# Substitutions in an antibody Fv against a Corallococcus L7/L12 domain protein

The target was the ribosomal protein L7/L12 C-terminal domain-containing protein from Corallococcus.

Target sequence: MDFSKKAVDVLSELRGRGLTVEQALNEMRGMKLGLINVVKALRAVEGMGLRDAVDLMDSRGDSKEF

Starting Fv, numbered sequentially along each chain: VH: EVKLVESGGGLVKPGGSLKLSCAASGFTFSDYEMSWVRQTPEKRLEWVVSINKHNFIYYLDSVKGRFTVSRDNARNILYLQMTSLRSEDTAMYFCARGKRLGGRYSFIMDVWGAGTSVTVSS VL: DVLMTQTPLSLPVSLGDQASISCRSSQTLVNRGGNTLLDWFLQKPGQSPKLLIYKVSNRFSGVPDRFSGSGSGTDFTLKISRVEAEDLGVYYCFQRRGDTLTFGGGTKLEIK

Predicted structure:
């Protein structure tokens, strides 16, 4: 399974359904996509810089759940 | 007491190599972003590289491919391997700790070492 | 890269004067979350830089309230209400909006 592609697809779908980034990340918890792949998805879907995406995940306090 | 102590600086010819070390103490090193920042003889400050706790790395464009940052969390040491050195790399090299002060985007360079001097000259 | 321009380059003062240092960025420092990622550092003679202000206006721990920061978007100011001898040195603004980080060129605060 390409978890990098899956993370992008899931985030894009959730954002397309109208969820905020935070709400989308809440839905993605426990899917075991991997922190690196979620960070890549934030960069691809939201246009975030790497530092911004990592800071978002760290500030949530739940990075180990991905 | 939080401390950062740099070493490994010296005089080197253009095209040469040096490896800098930053020994950290007084905090849980593996939890922090670490950075190298240099100060040129003209006193200009220039950020060089950062490495976060997940090993995401951000380089200054002019050092990409020549400099490699790494961290040894077991020994609490930050490294900077420099190769293909140029005269413009001449500077005092500081290591700095990144700390979150609460809230989002409150990640700041709160503690700096005293620096180690690198001179690249024929 | 984000260019950071400080003025003046040198600021001679008498002790007790008010001092004002300007910093401008070539791009907005406001990120997607509405945070403005501009910090100020002081480097005293023979020392490494020390953080004074983060996110435009927040004083770091132990920084006296005579230091204040302000600004928006691309234009920022550091003010010292009454300069003391311990305030002398070089002040740098610093942006961390993106993946690459840049400092201003510095402003030397010195006794006239």
């Amino acid at each position: 399974m390409d978890f990098s592609k899956k993370a992008v697809d899931v985030l894009s779908e959730l954002r397309g359904r109208g969820l905020t980034v935070e709400q989308a990340l809440n839905e993605m918890r426990g899917m075991k996509l991997g922190l690196i792949n979620v960070v890549k998805a934030l960069r691809a879907v939201e246009g975030m810089g790497l530092r911004d995406a990592v800071d978002l995940m760290d500030s949530r306090g739940d990075s180990k759940e991905f | 007491e939080v401390k950062l102590v740099e070493s490994g600086g010296g005089l080197v010819k253009p095209g040469g190599s040096l490896k800098l070390s930053c020994a950290a103490s007084g905090f849980t090193f593996s939890d922090y972003e670490m950075s190298w920042v240099r100060q040129t003889p003209e006193k200009r400050l220039e950020w060089v590289v950062s490495i976060n706790k997940h090993n995401f790395i951000y380089y200054l464009d002019s050092v990409k491919g020549r400099f490699t940052v790494s961290r040894d969390n077991a020994r609490n040491i930050l490294y900077l391997q420099m190769t293909s050195l140029r005269s413009e790399d001449t500077a005092m090299y500081f290591c700095a700790r990144g700390k979150r002060l609460g809230g989002r985007y409150s990640f700041i360079m709160d503690v700096w070492g005293a620096g180690t001097s690198v001179t690249v000259s024929s | 890269d984000v260019l950071m321009t400080q003025t003046p380059l040198s600021l001679p003062v008498s002790l007790g004067d008010q001092a004002s240092i300007s910093c401008r960025s070539s791009q907005t420092l406001v990120n997607r979350g509405g945070n403005t990622l501009l910090d100020w550092f002081l480097q005293k003679p023979g020392q490494s830089p020390k953080l004074l202000i983060y996110k435009v206006s927040n004083r770091f721990s132990g920084v006296p309230d005579r230091f204040s920061g302000s600004g928006s978007g691309t234009d920022f100011t550091l003010k010292i209400s009454r300069v003391e001898a311990e305030d002398l040195g070089v002040y740098y603004c610093f942006q961390r909006r993106g993946d690459t980080l840049t400092f201003g060129g510095g402003t030397k605060l010195e006794i006239k």

All structures were computed models, and all binding outcomes were predictions drawn from them rather than measurements.

## Trial 1: heavy F56L

Introduced into the starting design, heavy F56L produced a predicted loss in binding. In CDR-H2, F56 had rested against target I36, V39 and V54, whereas the leucine variant could not be placed reliably. Leucine kept the hydrophobic character, so this patch may need the breadth of a ring.

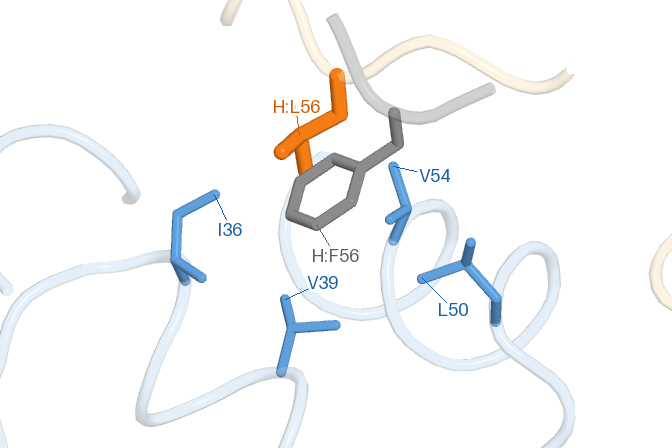
Heavy F56L, with the old side chain gray, the new one orange, and target I36, V39, L50 and V54 blue. Only one of the repeated predictions is pictured each time, with dashes for its possible hydrogen bonds; the text counts only contacts that most of the models share.

## Trial 2: light D99A

Predicted affinity declined with light D99A. This CDR-L3 aspartate had packed against target G49 and L50 and hydrogen-bonded to the backbone of target L50 and R51. The variant's pose was uncertain, but an alanine side chain cannot accept hydrogen bonds, a plausible cause of the decline.

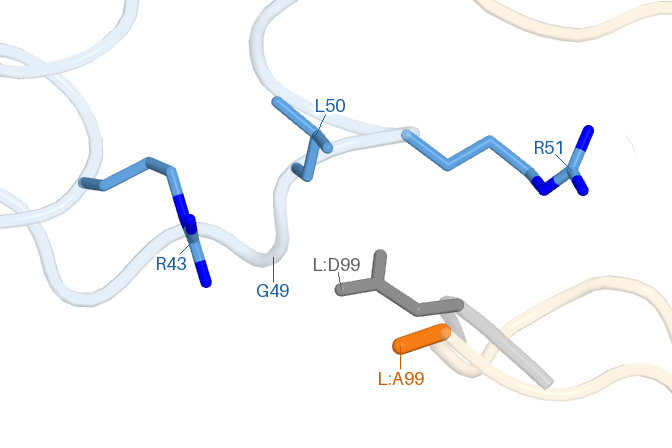
Light D99A laid onto the earlier pose, with target R43, G49, L50 and R51.

## Trial 3: heavy F107D

With heavy F107D, the binder was predicted to bind about as tightly, and the substitution was not kept. F107 in CDR-H3 had only grazed target D55. Aspartate put a like charge near that residue at no evident cost, suggesting a tolerant position.

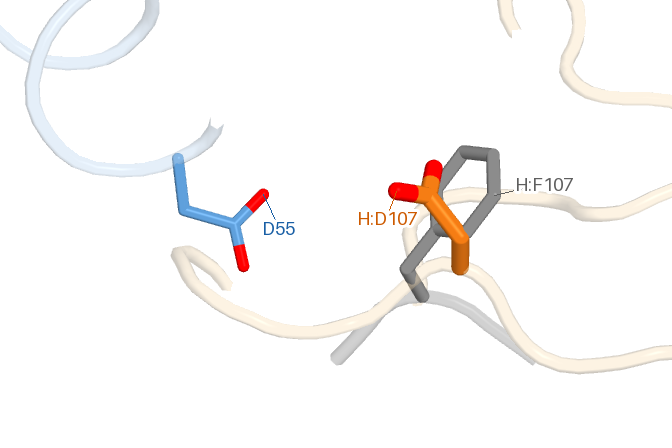
Heavy F107D near target D55, with the old binder laid onto the new pose.

## Trial 4: heavy N52T

With heavy N52T introduced, computed affinity held steady. Either residue at this CDR-H2 position just brushed target V54. Heavy H54 lost its hydrogen bond to target D58, and heavy R104 its packing against target S59, apparently without penalty. N52 was retained.

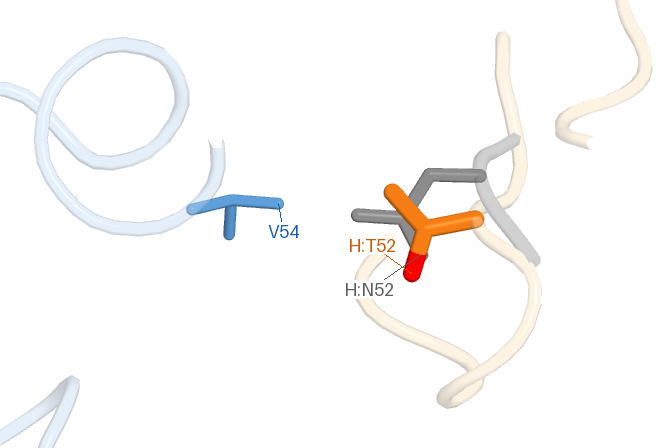
Heavy N52T beside target V54.

## Trial 5: light R96I

Light R96I left predicted affinity essentially unaltered. Both arginine and isoleucine made only marginal contact from CDR-L3 to target R51. A new salt bridge between light D99 and target R43 brought no net benefit, and the starting design remained the best design so far.

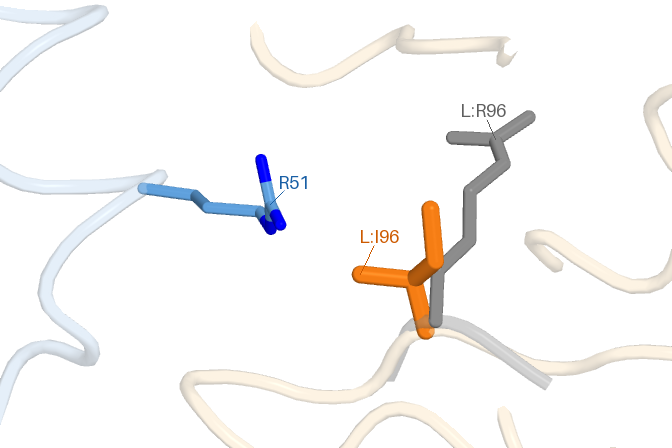
Light R96I near target R51, with the old binder laid onto the new pose.

## Trial 6: heavy Y58K + light R97Y + light L101Q

Together, heavy Y58K + light R97Y + light L101Q produced a loss in modelled binding. Heavy Y58 had packed against target L50 and R51, light L101 had lain against that same arginine, and light R97 had formed a salt bridge with target D52. No dependable pose emerged. Lysine near target R51 and loss of the salt bridge could each have hurt, but their effects were not separated.

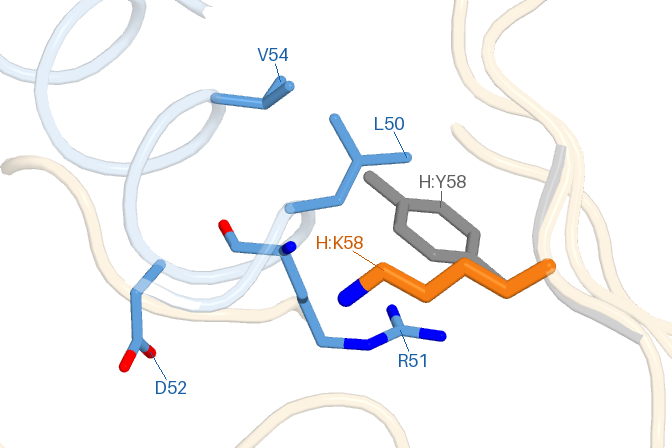
Heavy Y58K laid onto the earlier pose, with target L50, R51, D52 and V54.

## Trial 7: heavy S50V + N52T + Y105N

The affinity prediction for heavy S50V + N52T + Y105N was a decline from the best design so far. S50 and N52 had lightly touched target R51 and V54, respectively, while Y105 in CDR-H3 had met target D55 through packing and a backbone hydrogen bond. The new arrangement was unresolved. Since N52T alone had been neutral, suspicion fell on the other two substitutions or the combination.

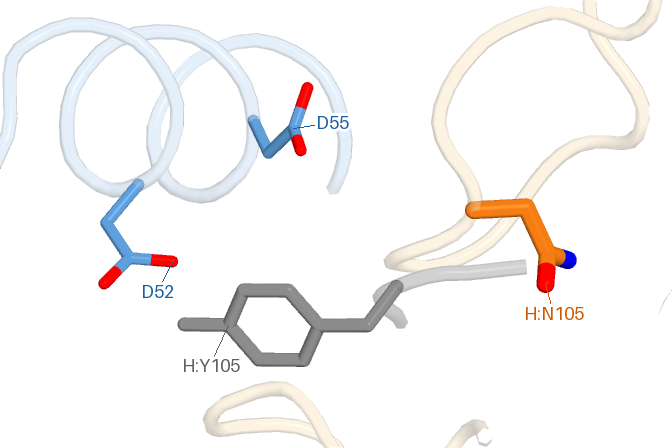
Heavy Y105N with target D52 and D55.

## Trial 8: heavy Y58H

With heavy Y58H, the binder was expected to bind less tightly. The CDR-H2 tyrosine had lain against target L50 and R51, and the histidine variant gave no trustworthy pose. A smaller, more polar ring probably covered those side chains less well, consistent with the decline in the trial containing Y58K.

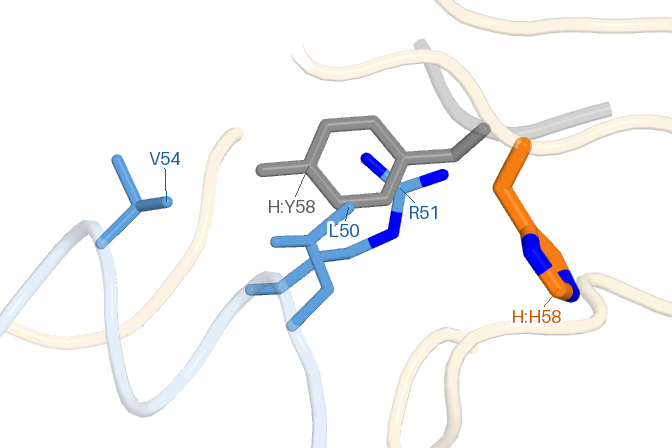
Heavy Y58H with target L50, R51 and V54.

## Trial 9: light D99N

With light D99N introduced, predicted affinity fell, and the binder's placement became uncertain. Asparagine resembles aspartate in size but lacks its charge. Taken with D99A, this suggested that the backbone of target L50 and R51, at the start of a helix, preferred a negatively charged hydrogen-bond acceptor.

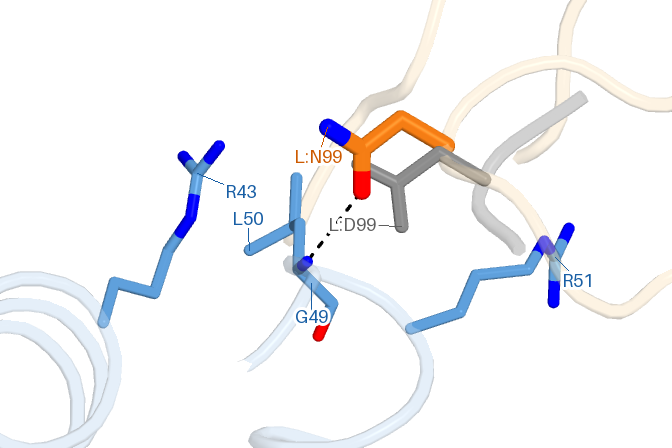
Light D99N with target R43, G49, L50 and R51.

## Trial 10: heavy N52V

Computed affinity for heavy N52V was about unchanged. Valine turned a glancing contact with target V54 into hydrophobic packing, and light D99 gained a salt bridge to target R43. The added contacts gave no clear advantage, so the starting design still stood.

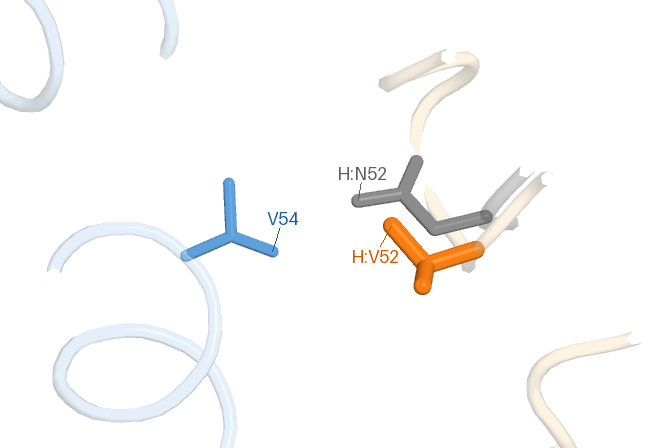
Heavy N52V beside target V54.

## Trial 11: light G98D

Introduced into the best design so far, light G98D produced a predicted gain in binding and was carried forward. This CDR-L3 position only skimmed target R51 before and after, so contacts did not explain the gain. Longer-range attraction to the arginine or a less flexible loop may have contributed.

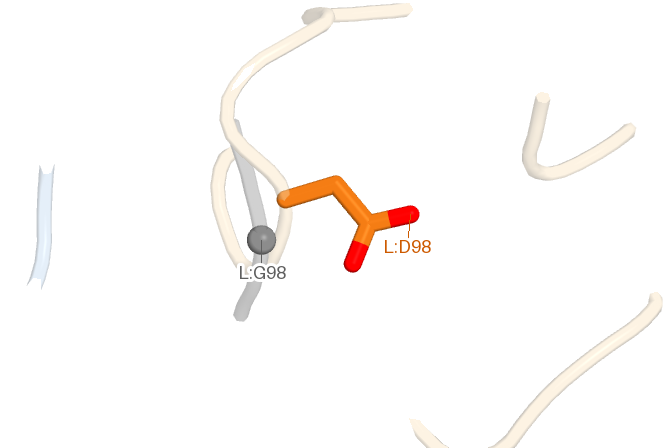
Light G98D, with no target residue close enough to be drawn.

## Trial 12: light N35G

Predicted affinity improved with light N35G, which was kept alongside light G98D. Neither residue at this CDR-L1 position held a steady contact with the target, although light D99 gained packing against target R51. The effect was presumably indirect, perhaps from glycine letting the loops settle differently.

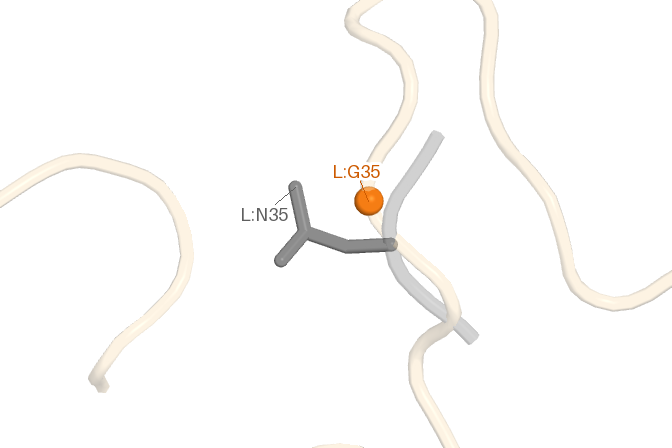
Light N35G, with no target residue near enough to be shown.

## Trial 13: heavy F56Y + heavy R100I + light D98N

With heavy F56Y + heavy R100I + light D98N, the binder was predicted to bind far less tightly. Heavy F56 had covered target I36, V39, L50 and V54, heavy R100 had formed a salt bridge with target D55, and light D98 had grazed target R51. The variant had no reliable pose. It added a hydroxyl at a hydrophobic patch and removed two charges, any of which might have mattered.

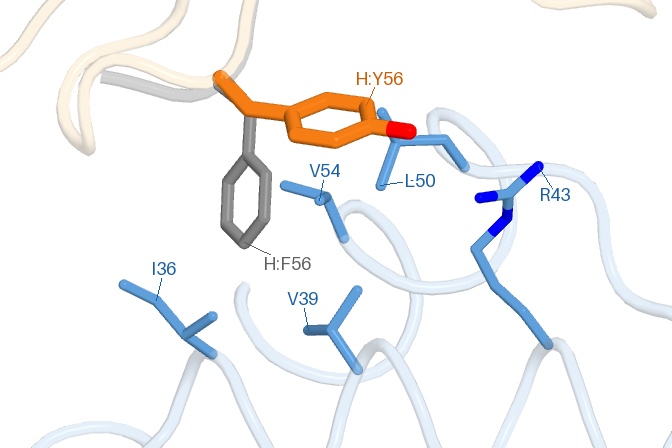
Heavy F56Y laid onto the earlier pose, with target I36, V39, R43, L50 and V54.

## Trial 14: heavy K53N + heavy G103H + light D99H

With heavy K53N + heavy G103H + light D99H introduced, modelled affinity fell sharply, and no convincing complex emerged. Heavy K53 and G103 had scarcely reached target D58 and S59, respectively, whereas light D99 had packed against target L50 and R51 and hydrogen-bonded to their backbone. The earlier losses at light D99 made D99H the likeliest cause, though it was not isolated.

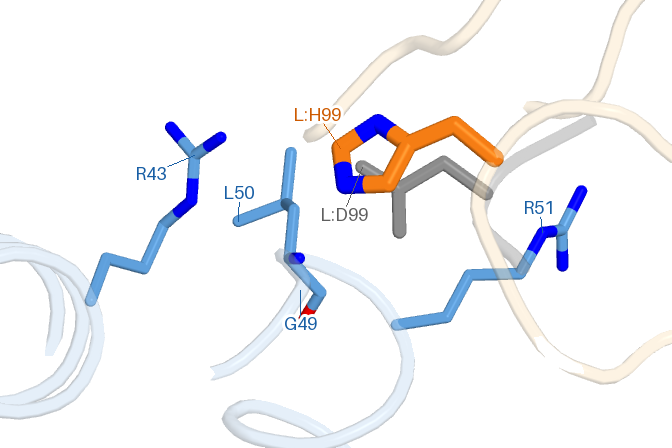
Light D99H laid onto the earlier pose, with target R43, G49, L50 and R51.

## Trial 15: heavy E33T + S50R + R100N

Heavy E33T + S50R + R100N severely compromised predicted affinity. Target R51 had been held by a salt bridge from E33 in CDR-H1 and a hydrogen bond from heavy S50, while heavy R100 had paired with target D55. The variant could not be positioned with confidence. Removing two salt bridges while placing an arginine near target R51 probably spoiled the charge match, and none of the three was kept.

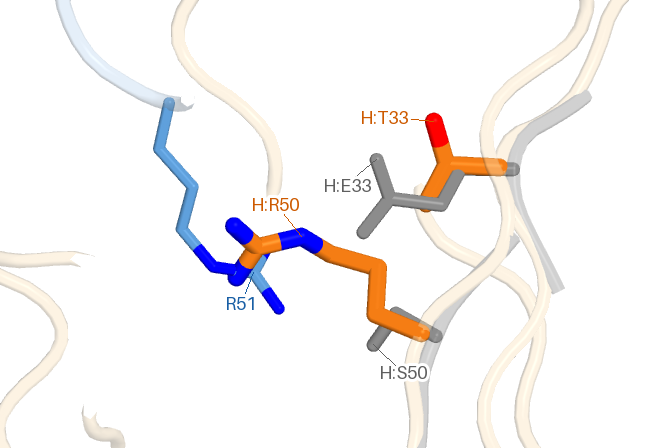
Heavy S50R + E33T laid onto the earlier pose, with target R51.

## Trial 16: heavy N55G + Y105D + F107L

Introduced into the best design so far, heavy N55G + Y105D + F107L produced a predicted gain in binding, and all three were kept. Heavy position 55 had no steady target contact either way, and heavy L107 just reached target D55. Heavy Y105 had packed against target D52 and D55 and hydrogen-bonded to D52. Aspartate kept only that position's backbone hydrogen bond to D55 and put a like charge near both target acids, so these local contacts did not explain the gain.

Elsewhere, heavy K53 and R100 gained salt bridges to target D58, and heavy F56 exchanged packing against target L50 for L35. Hydrogen bonds were lost from heavy S50 to target R51 and from heavy R104 to the backbone of target D52. This rearrangement may have outweighed the repulsion, but no single substitution could be credited.

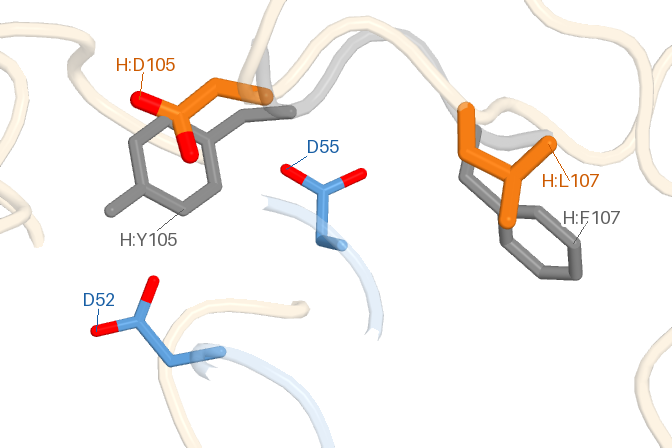
Heavy Y105D + F107L with target D52 and D55.

## Final design

The best design overall carried heavy N55G + Y105D + F107L and light N35G + G98D. Its predicted binding was far better than that of the starting design, and its interface was modelled with confidence.

Final sequences: VH: EVKLVESGGGLVKPGGSLKLSCAASGFTFSDYEMSWVRQTPEKRLEWVVSINKHGFIYYLDSVKGRFTVSRDNARNILYLQMTSLRSEDTAMYFCARGKRLGGRDSLIMDVWGAGTSVTVSS VL: DVLMTQTPLSLPVSLGDQASISCRSSQTLVNRGGGTLLDWFLQKPGQSPKLLIYKVSNRFSGVPDRFSGSGSGTDFTLKISRVEAEDLGVYYCFQRRDDTLTFGGGTKLEIK

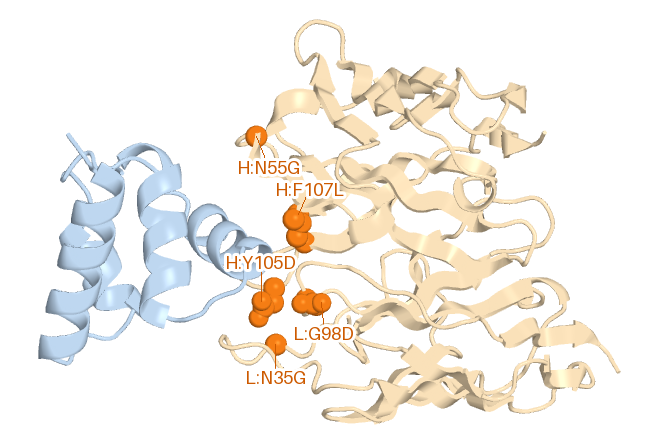
The whole final complex, with the target pale blue, the binder pale orange and side chains that differ from the start as orange spheres.

## What this target wants from a binder

The predictions favored aspartate at light 99, facing the backbone of target L50 and R51, and large aromatic rings in CDR-H2: heavy F56 over target L35, I36, V39 and V54, and heavy Y58 against target L50 and R51. Single substitutions supported all three positions, as well as aspartate at light 98 and glycine at light 35, which made little or no direct contact.

The favored model also paired opposite charges: heavy E33 with target R51, heavy K53, R100 and R104 with the target's acidic stretch of D52, D55 and D58, and light R32 with target E46. None of these binder residues was changed alone, so their individual importance remained uncertain. Heavy 52, heavy 107 and light 96 tolerated the single substitutions tried.

The predictions argued against removing the charge at light 99, shrinking the side chains at heavy 56 or 58 and, more tentatively, placing new positive charges beside target R51 or giving up the salt bridges of heavy E33 and R100.